# Reshaping a nanobody against an MmcQ/YjbR protein

The target is an MmcQ/YjbR family DNA-binding protein from Anaerolineae.

Target sequence: MFAGGVMIFDDVRQIAMSFPAVEEHVVFGGPTFKVGKRFLASIAKIAPDTLVLKVPDQLEREYFLATKPDIYYMQPHYASFDCLLIRMTPAEAQEVRDLFEQAWRHYAPRRVVAAYDAANPAQKLS

Starting nanobody, numbered sequentially along the chain: QVQLQESGGGLVQAGDSLRLSCAASGRTSNIFTMGWFRQAPGKEREFVAGIDRVQGDAHYADFVKGRFTISRDNVKNTVYLQMNSLKPEDTAVYYCAAHEEVEPLKPGVRPAYWGQGTQVTVSS

Predicted starting complex, target first:
């Protein structure tokens, strides 16, 4: 698989669904990913190549907005939602996966994260 | 916690317009959906309109028939209900509602948060 190529929605779905308790719902005109009752991500209706992803850490959001503006951006419509807008085409798949994991760890029930870590101890060492 | 505060209710004549506002405060970054319900005297509370804060998609109860428009201002954490061509049948207490679930606000969905309500009275 061309790992450094263009991300498409199916790549995003594969990333999202790799984390326990993540579900895909189609609401309000597009696919939405959640864990438990919490929103994680969706495809932006206004820009179908754009992922809306929860990034709860404010400093991390500011870092990506400042250093990688060709990939990561914000619009006023989304600004209070603790998220980033991510252009899938130029995005690096591993970076997006890392951000998705951080969001999932933040919003998933603690018992779900603990079970995941117990089943995947090598990831805690990296 | 999230608090919802409605405003903009009042007494108007049939055919008039009125704009309701609902300001959300507290830990609002996880509020996915907001909307409006209403309750006329002696009736059950019924869904009016809902909006997804992320995508901006709106949906409406059938009785609205294009007369009402829901919109949002995420900078102010506020949703609006523009009510045009008001009828006496629209007389009710209008309640703002919100929850963190991705499900749309609709009949049968129990919102996590309610406002205190604002009275709309439409005279003939």
């Amino acid at each position: 698989m061309f790992a450094g190529g263009v991300m498409i929605f199916d790549d995003v779905r594969q990333i999202a669904m790799s984390f326990p308790a993540v579900e895909e719902h189609v609401v309000f005109g597009g696919p939405t990913f959640k864990v438990g009752k919490r929103f994680l991500a969706s495809i932006a209706k206004i820009a179908p190549d754009t992922l809306v992803l929860k990034v709860p850490d404010q400093l991390e959001r500011e870092y990506f907005l400042a250093t990688k503006p060709d990939i990561y951006y914000m619009q006023p419509h989304y600004a209070s939602f603790d998220c980033l807008l991510i252009r899938m085409t130029p995005a690096e798949a591993q970076e997006v996966r890392d951000l998705f994991e951080q969001a999932w760890r933040h919003y998933a029930p603690r018992r779900v994260v603990a079970a995941y870590d117990a089943a995947n101890p090598a990831q805690k060492l990296s | 916690q999230v608090q919802l505060q409605e405003s903009g209710g009042g007494l108007v004549q049939a055919g008039d317009s009125l704009r309701l506002s609902c300001a959300a405060s507290g830990r609002t970054s996880n509020i996915f959906t907001m909307g409006w319900f209403r309750q006329a005297p002696g009736k059950e509370r019924e869904f009016v309109a809902g909006i997804d804060r992320v995508q901006g998609d709106a949906h409406y109860a059938d009785f609205v028939k294009g007369r009402f428009t829901i919109s949002r201002d995420n900078v102010k954490n506020t949703v609006y209900l523009q009510m045009n061509s008001l009828k006496p049948e629209d007389t009710a207490v209008y309640y703002c509602a919100a929850h963190e679930e991705v499900e749309p606000l609709k009949p049968g969905v129990r919102p996590a948060y309610w406002g205190q309500g604002t009275q709309v009275t439409v005279s003939s």

Every structure and binding effect here is a computer prediction, not a measurement.

## 1. What do D52L, Q55M and V102L do?

They are predicted to impair binding. Originally, D52 in CDR2 touches target F28, Q55 hydrogen-bonds to target S42 and nearby backbone, and V102 in CDR3 meets target T32, K34 and F39. The greasier variant has no reliable pose, so the cause is unclear. The starting nanobody remains the working design.

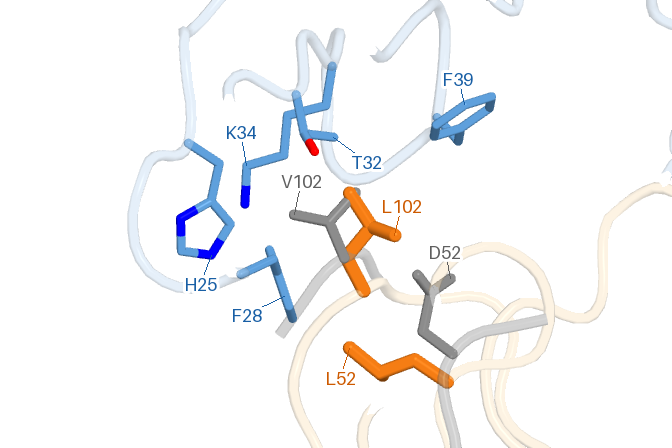
V102L and D52L near target F28, K34 and F39, with old side chains gray, new ones orange and target residues blue. Only one of the repeated predictions is pictured each time, with dashes for its possible hydrogen bonds; the description keeps to bonds found in a majority of the models.

## 2. How about N30D, V54F and G56M?

Predicted binding improves, making this the working design. In CDR1, N30 hydrogen-bonds to target K54, whereas D30 forms salt bridges with target R38 and K54 and a hydrogen bond to Y107, despite the acidic D82 nearby. In CDR2, F54 keeps valine's contacts with target F39 and F81 and adds V52 and Y78. M56 reaches target H77, where glycine had no steady partner. Charge pairing and fuller hydrophobic packing may both contribute.

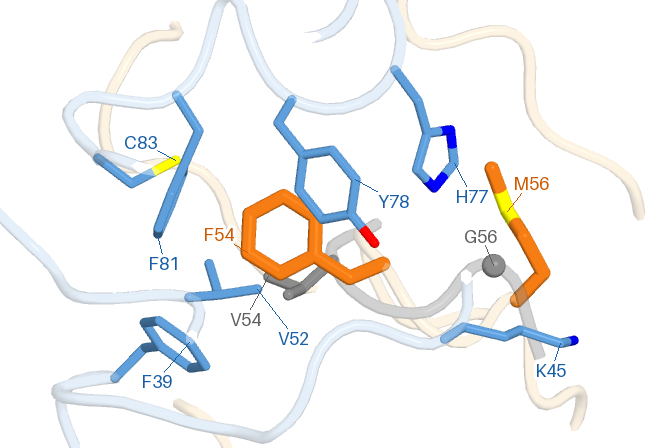
V54F and G56M among target F39, V52, H77, Y78 and F81.

## 3. What comes of S29D, F54P and D57K?

The trio is predicted to impair binding severely and is dropped. No dependable pose emerges, but the old contacts suggest hazards. An aspartate replaces the serine bonded to target D82, inviting repulsion, and proline removes F54's aromatic packing. Lysine reverses the charge of D57, which lies against target F28 and bonds to the neighboring backbone.

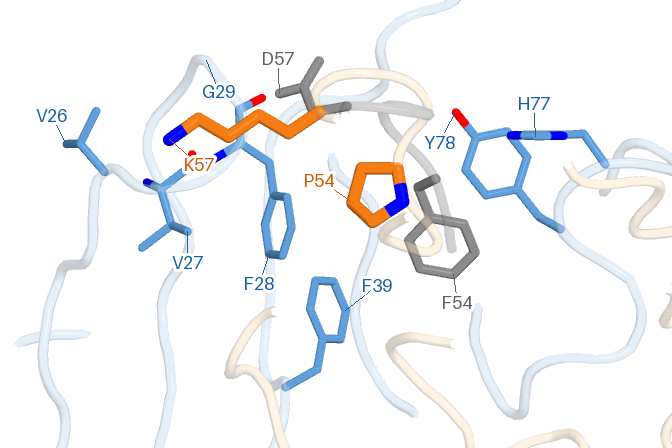
F54P and D57K near target F28, G29 and F39, with the variant laid onto the earlier pose.

## 4. Where do S29I, D30N and D52S lead?

To much weaker predicted binding, so they are discarded. The placement is uncertain, but isoleucine cannot supply S29's side-chain bond to target D82, and asparagine cannot form D30's salt bridges. Serine also shortens the residue beside target F28.

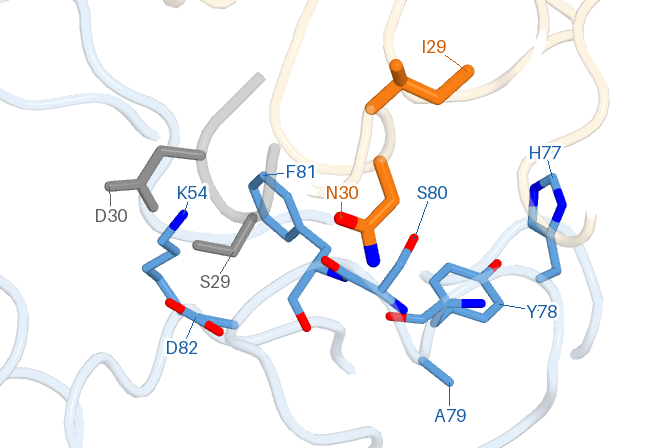
D30N and S29I near target K54, F81 and D82, with the variant overlaid on the earlier pose.

## 5. What happens with D30E, T33F and P104D?

Modelled binding is sharply impaired, and the working design stands. E30 preserves aspartate's partners, so the trouble may lie elsewhere. T33 in CDR1 and P104 in CDR3 both rest on target F28, but F33 finds no steady contact and the charged D104 only grazes V27 and F28.

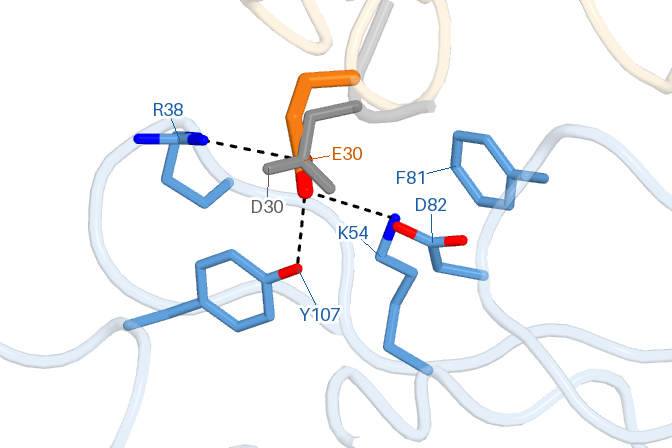
D30E beside target R38, K54, D82 and Y107.

## 6. And S29G with V102A?

This pair is predicted to improve binding and joins the working design. G29 trades serine's side-chain bond to target D82 for backbone hydrogen bonds with D82 and K54. A102 keeps valine's contact with target F39 and its backbone bond to K37, and adds a backbone bond to K34. Nearby, binder E100 and E103 gain salt bridges to target R38 and K34, respectively. Smaller side chains plausibly let both loops settle closer.

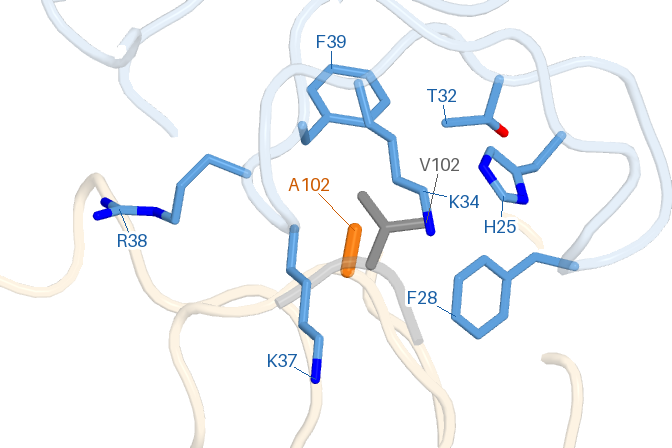
V102A beside target K34, K37 and F39.

## 7. What follows from R53W, Q55D and M56T?

Binding is predicted to improve, and all three CDR2 swaps carry forward. R53 hydrogen-bonds to target S80 and touches F81, while W53 nestles against V52, Y78 and F81, a hydrophobic patch suited to a large ring. Binder F54 leaves V52 and F81 for F28, keeping F39. D55 gives up glutamine's contacts with target F28 and K45, but T56 rests on K45, which methionine only brushed. The shared aromatic coverage is a likely contributor, though no swap is tested alone.

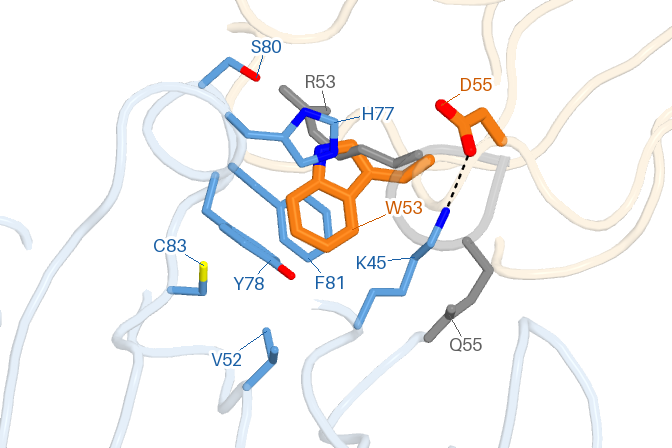
R53W and Q55D near target K45, V52, Y78 and F81.

## 8. How do G29L, D52F and F54Y fare?

They are predicted to impair binding badly and are not kept. Leucine adds bulk where G29's backbone meets target K54 and D82. The other swaps enlarge D52 and add a hydroxyl to F54, both beside target F28. Crowding is possible, but without a trustworthy pose it remains a guess.

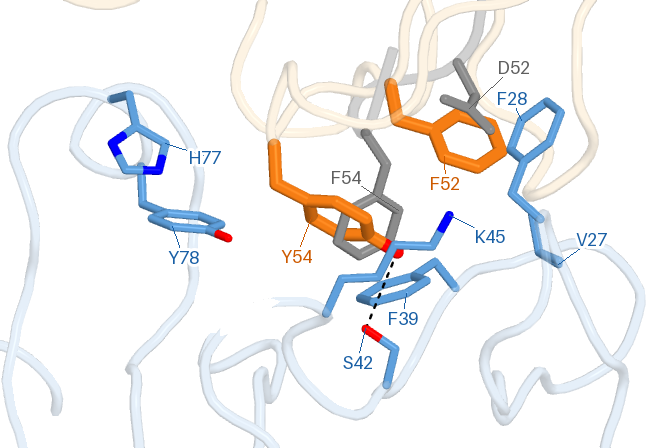
F54Y and D52F near target V27, F28 and F39.

## 9. What about D30G, T56A and D57Y?

Predicted binding falls steeply, leaving the working design unchanged. G30 loses aspartate's links to target R38, K54 and Y107. A56 lets go of target K45, and Y57 still touches target F28 but lacks D57's bond to its backbone. The missing salt bridges are a natural suspect.

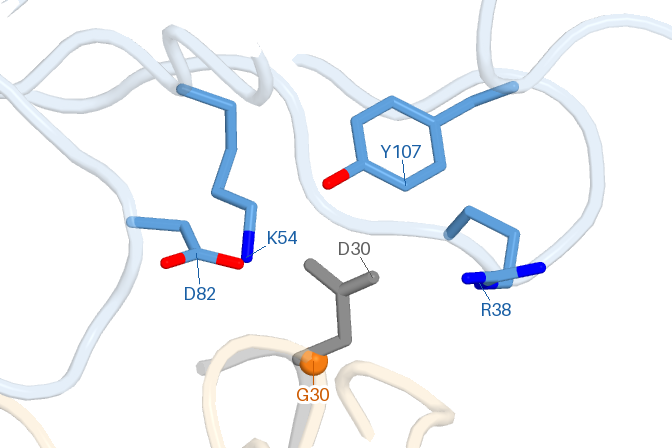
D30G near target R38, K54, D82 and Y107.

## 10. What is the effect of F32Y, F54I and T56G?

They greatly impair computed binding and are set aside. F32 in CDR1 sits among target F28, F39 and F81, while Y32 exchanges F81 for V27. I54 moves from target F28 toward V52, Y78 and F81, and binder W53 loses Y78. G56 gives up threonine's contact with target K45. The aromatic cluster seems to rearrange into a poorer fit.

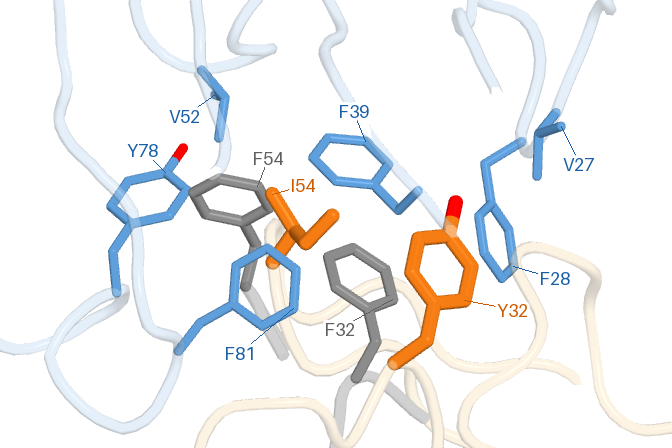
F54I and F32Y near target F28, F39, Y78 and F81, with the old binder laid onto the new pose.

## 11. How do F32I, F54W and T56Y compare?

These swaps are predicted to impair binding, so the working design holds. I32 keeps phenylalanine's partners, W54 retains target F28 and F39 while adding Y78 and a backbone bond to H77, and Y56 shifts from target K45 to H77. The contacts do not explain the decline.

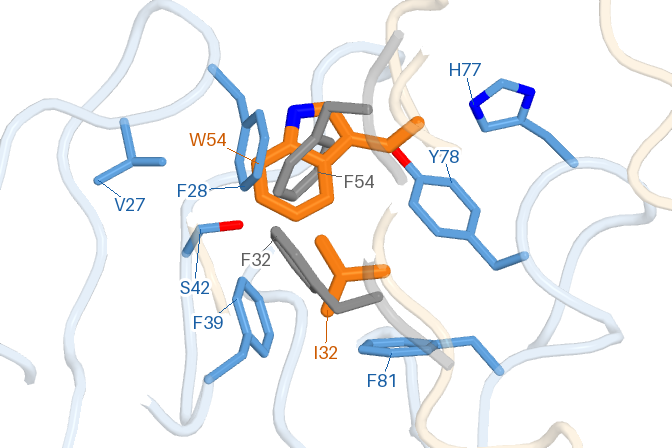
F54W and F32I near target F28, F39, Y78 and F81.

## 12. What do G29T and E100D change?

Modelled binding suffers heavily, and neither swap stays. T29 retains the backbone bond to target K54, but merely rests against D82 instead of bonding backbone to backbone. In CDR3, both E100 and D100 only skim target R38, which points tentatively to the branched threonine.

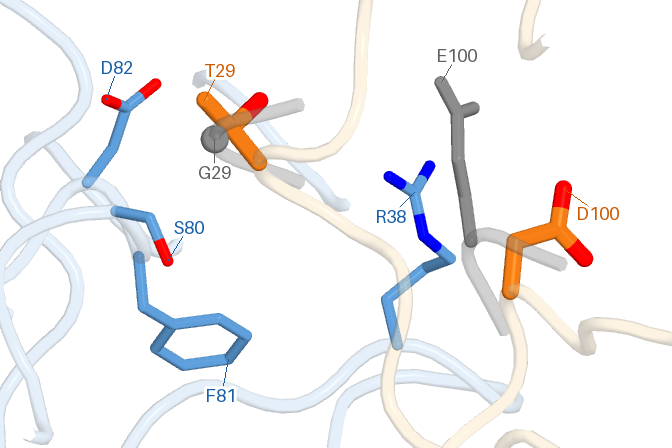
G29T and E100D with target R38, F81 and D82.

## 13. Where do D30M, F32R and E103V take the design?

They are predicted to impair binding drastically and are left behind. No convincing pose forms. Methionine removes D30's charge beside target R38 and K54, while arginine puts a charge where F32 meets the target's phenylalanines. Either seems costlier than replacing E103, which by now only brushes target K37.

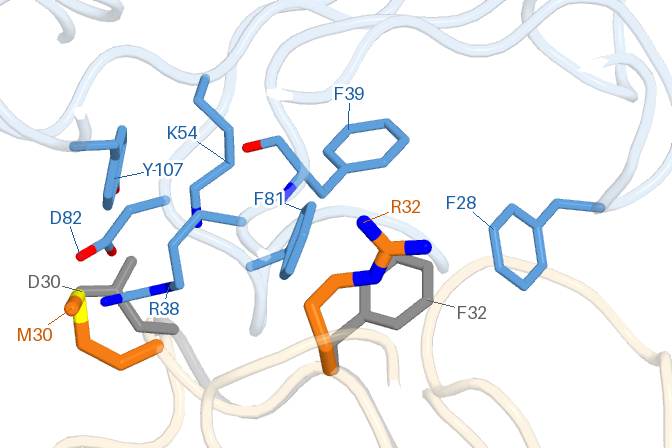
D30M and F32R near target R38, F39, K54 and F81, with the variant placed on the earlier pose.

## 14. What results from G29R and D52F?

Binding is predicted to be far weaker, so the pair is rejected. R29 makes a salt bridge with target D82 but loses glycine's backbone bonds. F52 adds target V27 to aspartate's contact with F28, yet binder F32 loses both F28 and F81. The new contacts apparently cannot offset the disturbance to CDR1.

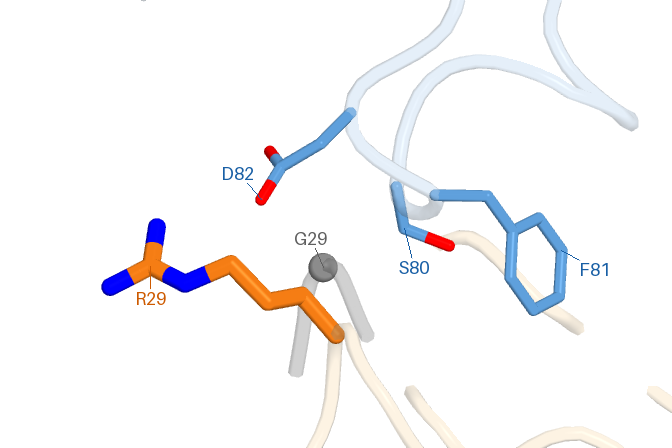
G29R beside target S80, F81 and D82.

## 15. What happens with G29R, F32G and E101H?

This variant is predicted to impair binding strongly and is not adopted. Its pose is unresolved. Arginine adds bulk at G29's close approach to target D82, glycine removes F32's ring from the aromatic cluster, and histidine replaces an acid beside target K37. Any of these could matter.

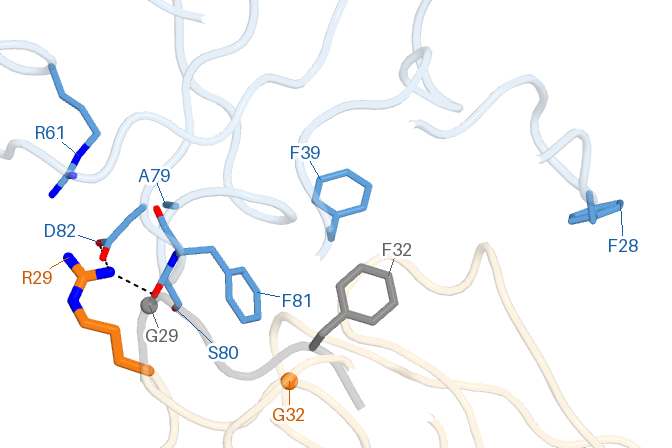
G29R and F32G near target F28, F39, F81 and D82.

## What this target wants

The best design is variant 7, which carries S29G, N30D, R53W, V54F, Q55D, G56T and V102A. It has a confidently modelled interface and is predicted to bind far better than the start.

Its sequence: QVQLQESGGGLVQAGDSLRLSCAASGRTGDIFTMGWFRQAPGKEREFVAGIDWFDTDAHYADFVKGRFTISRDNVKNTVYLQMNSLKPEDTAVYYCAAHEEAEPLKPGVRPAYWGQGTQVTVSS

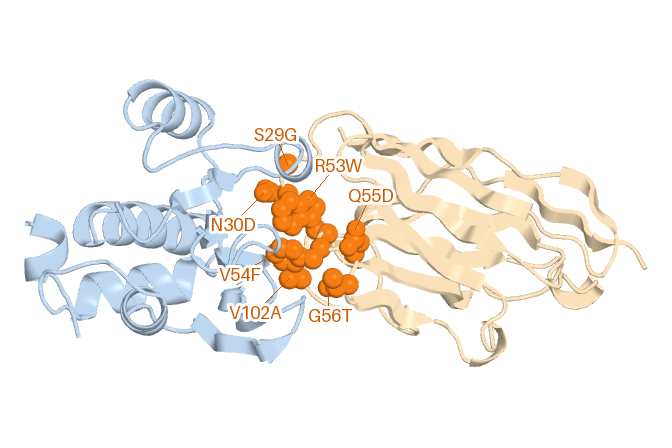
The final complex, with the target pale blue, the binder pale orange and side chains that differ from the start as orange spheres.

Because swaps came in groups, preferences at single positions are inferences. The predictions favor an aromatic core, with binder F32, W53 and F54 together covering target F28, F39, V52, Y78 and F81. Beside it, they favor an aspartate at binder position 30, paired with target R38 and K54.

Small residues suit the close approaches: G29 and A102 bond through their backbones to target K54 and D82, and to K34 and K37, respectively. Around the edge, binder D52 and D57 meet target F28, T56 and E101 rest on target K45 and K37, and framework N74 and V75 touch the target's P76 to S80 stretch.

The predictions disfavor variants that add bulk at binder position 29, remove the acid at 30, replace D52, or alter F32 or F54, even conservatively. An extra salt bridge or a larger ring is not enough if the existing backbone bonds and aromatic fit are disturbed.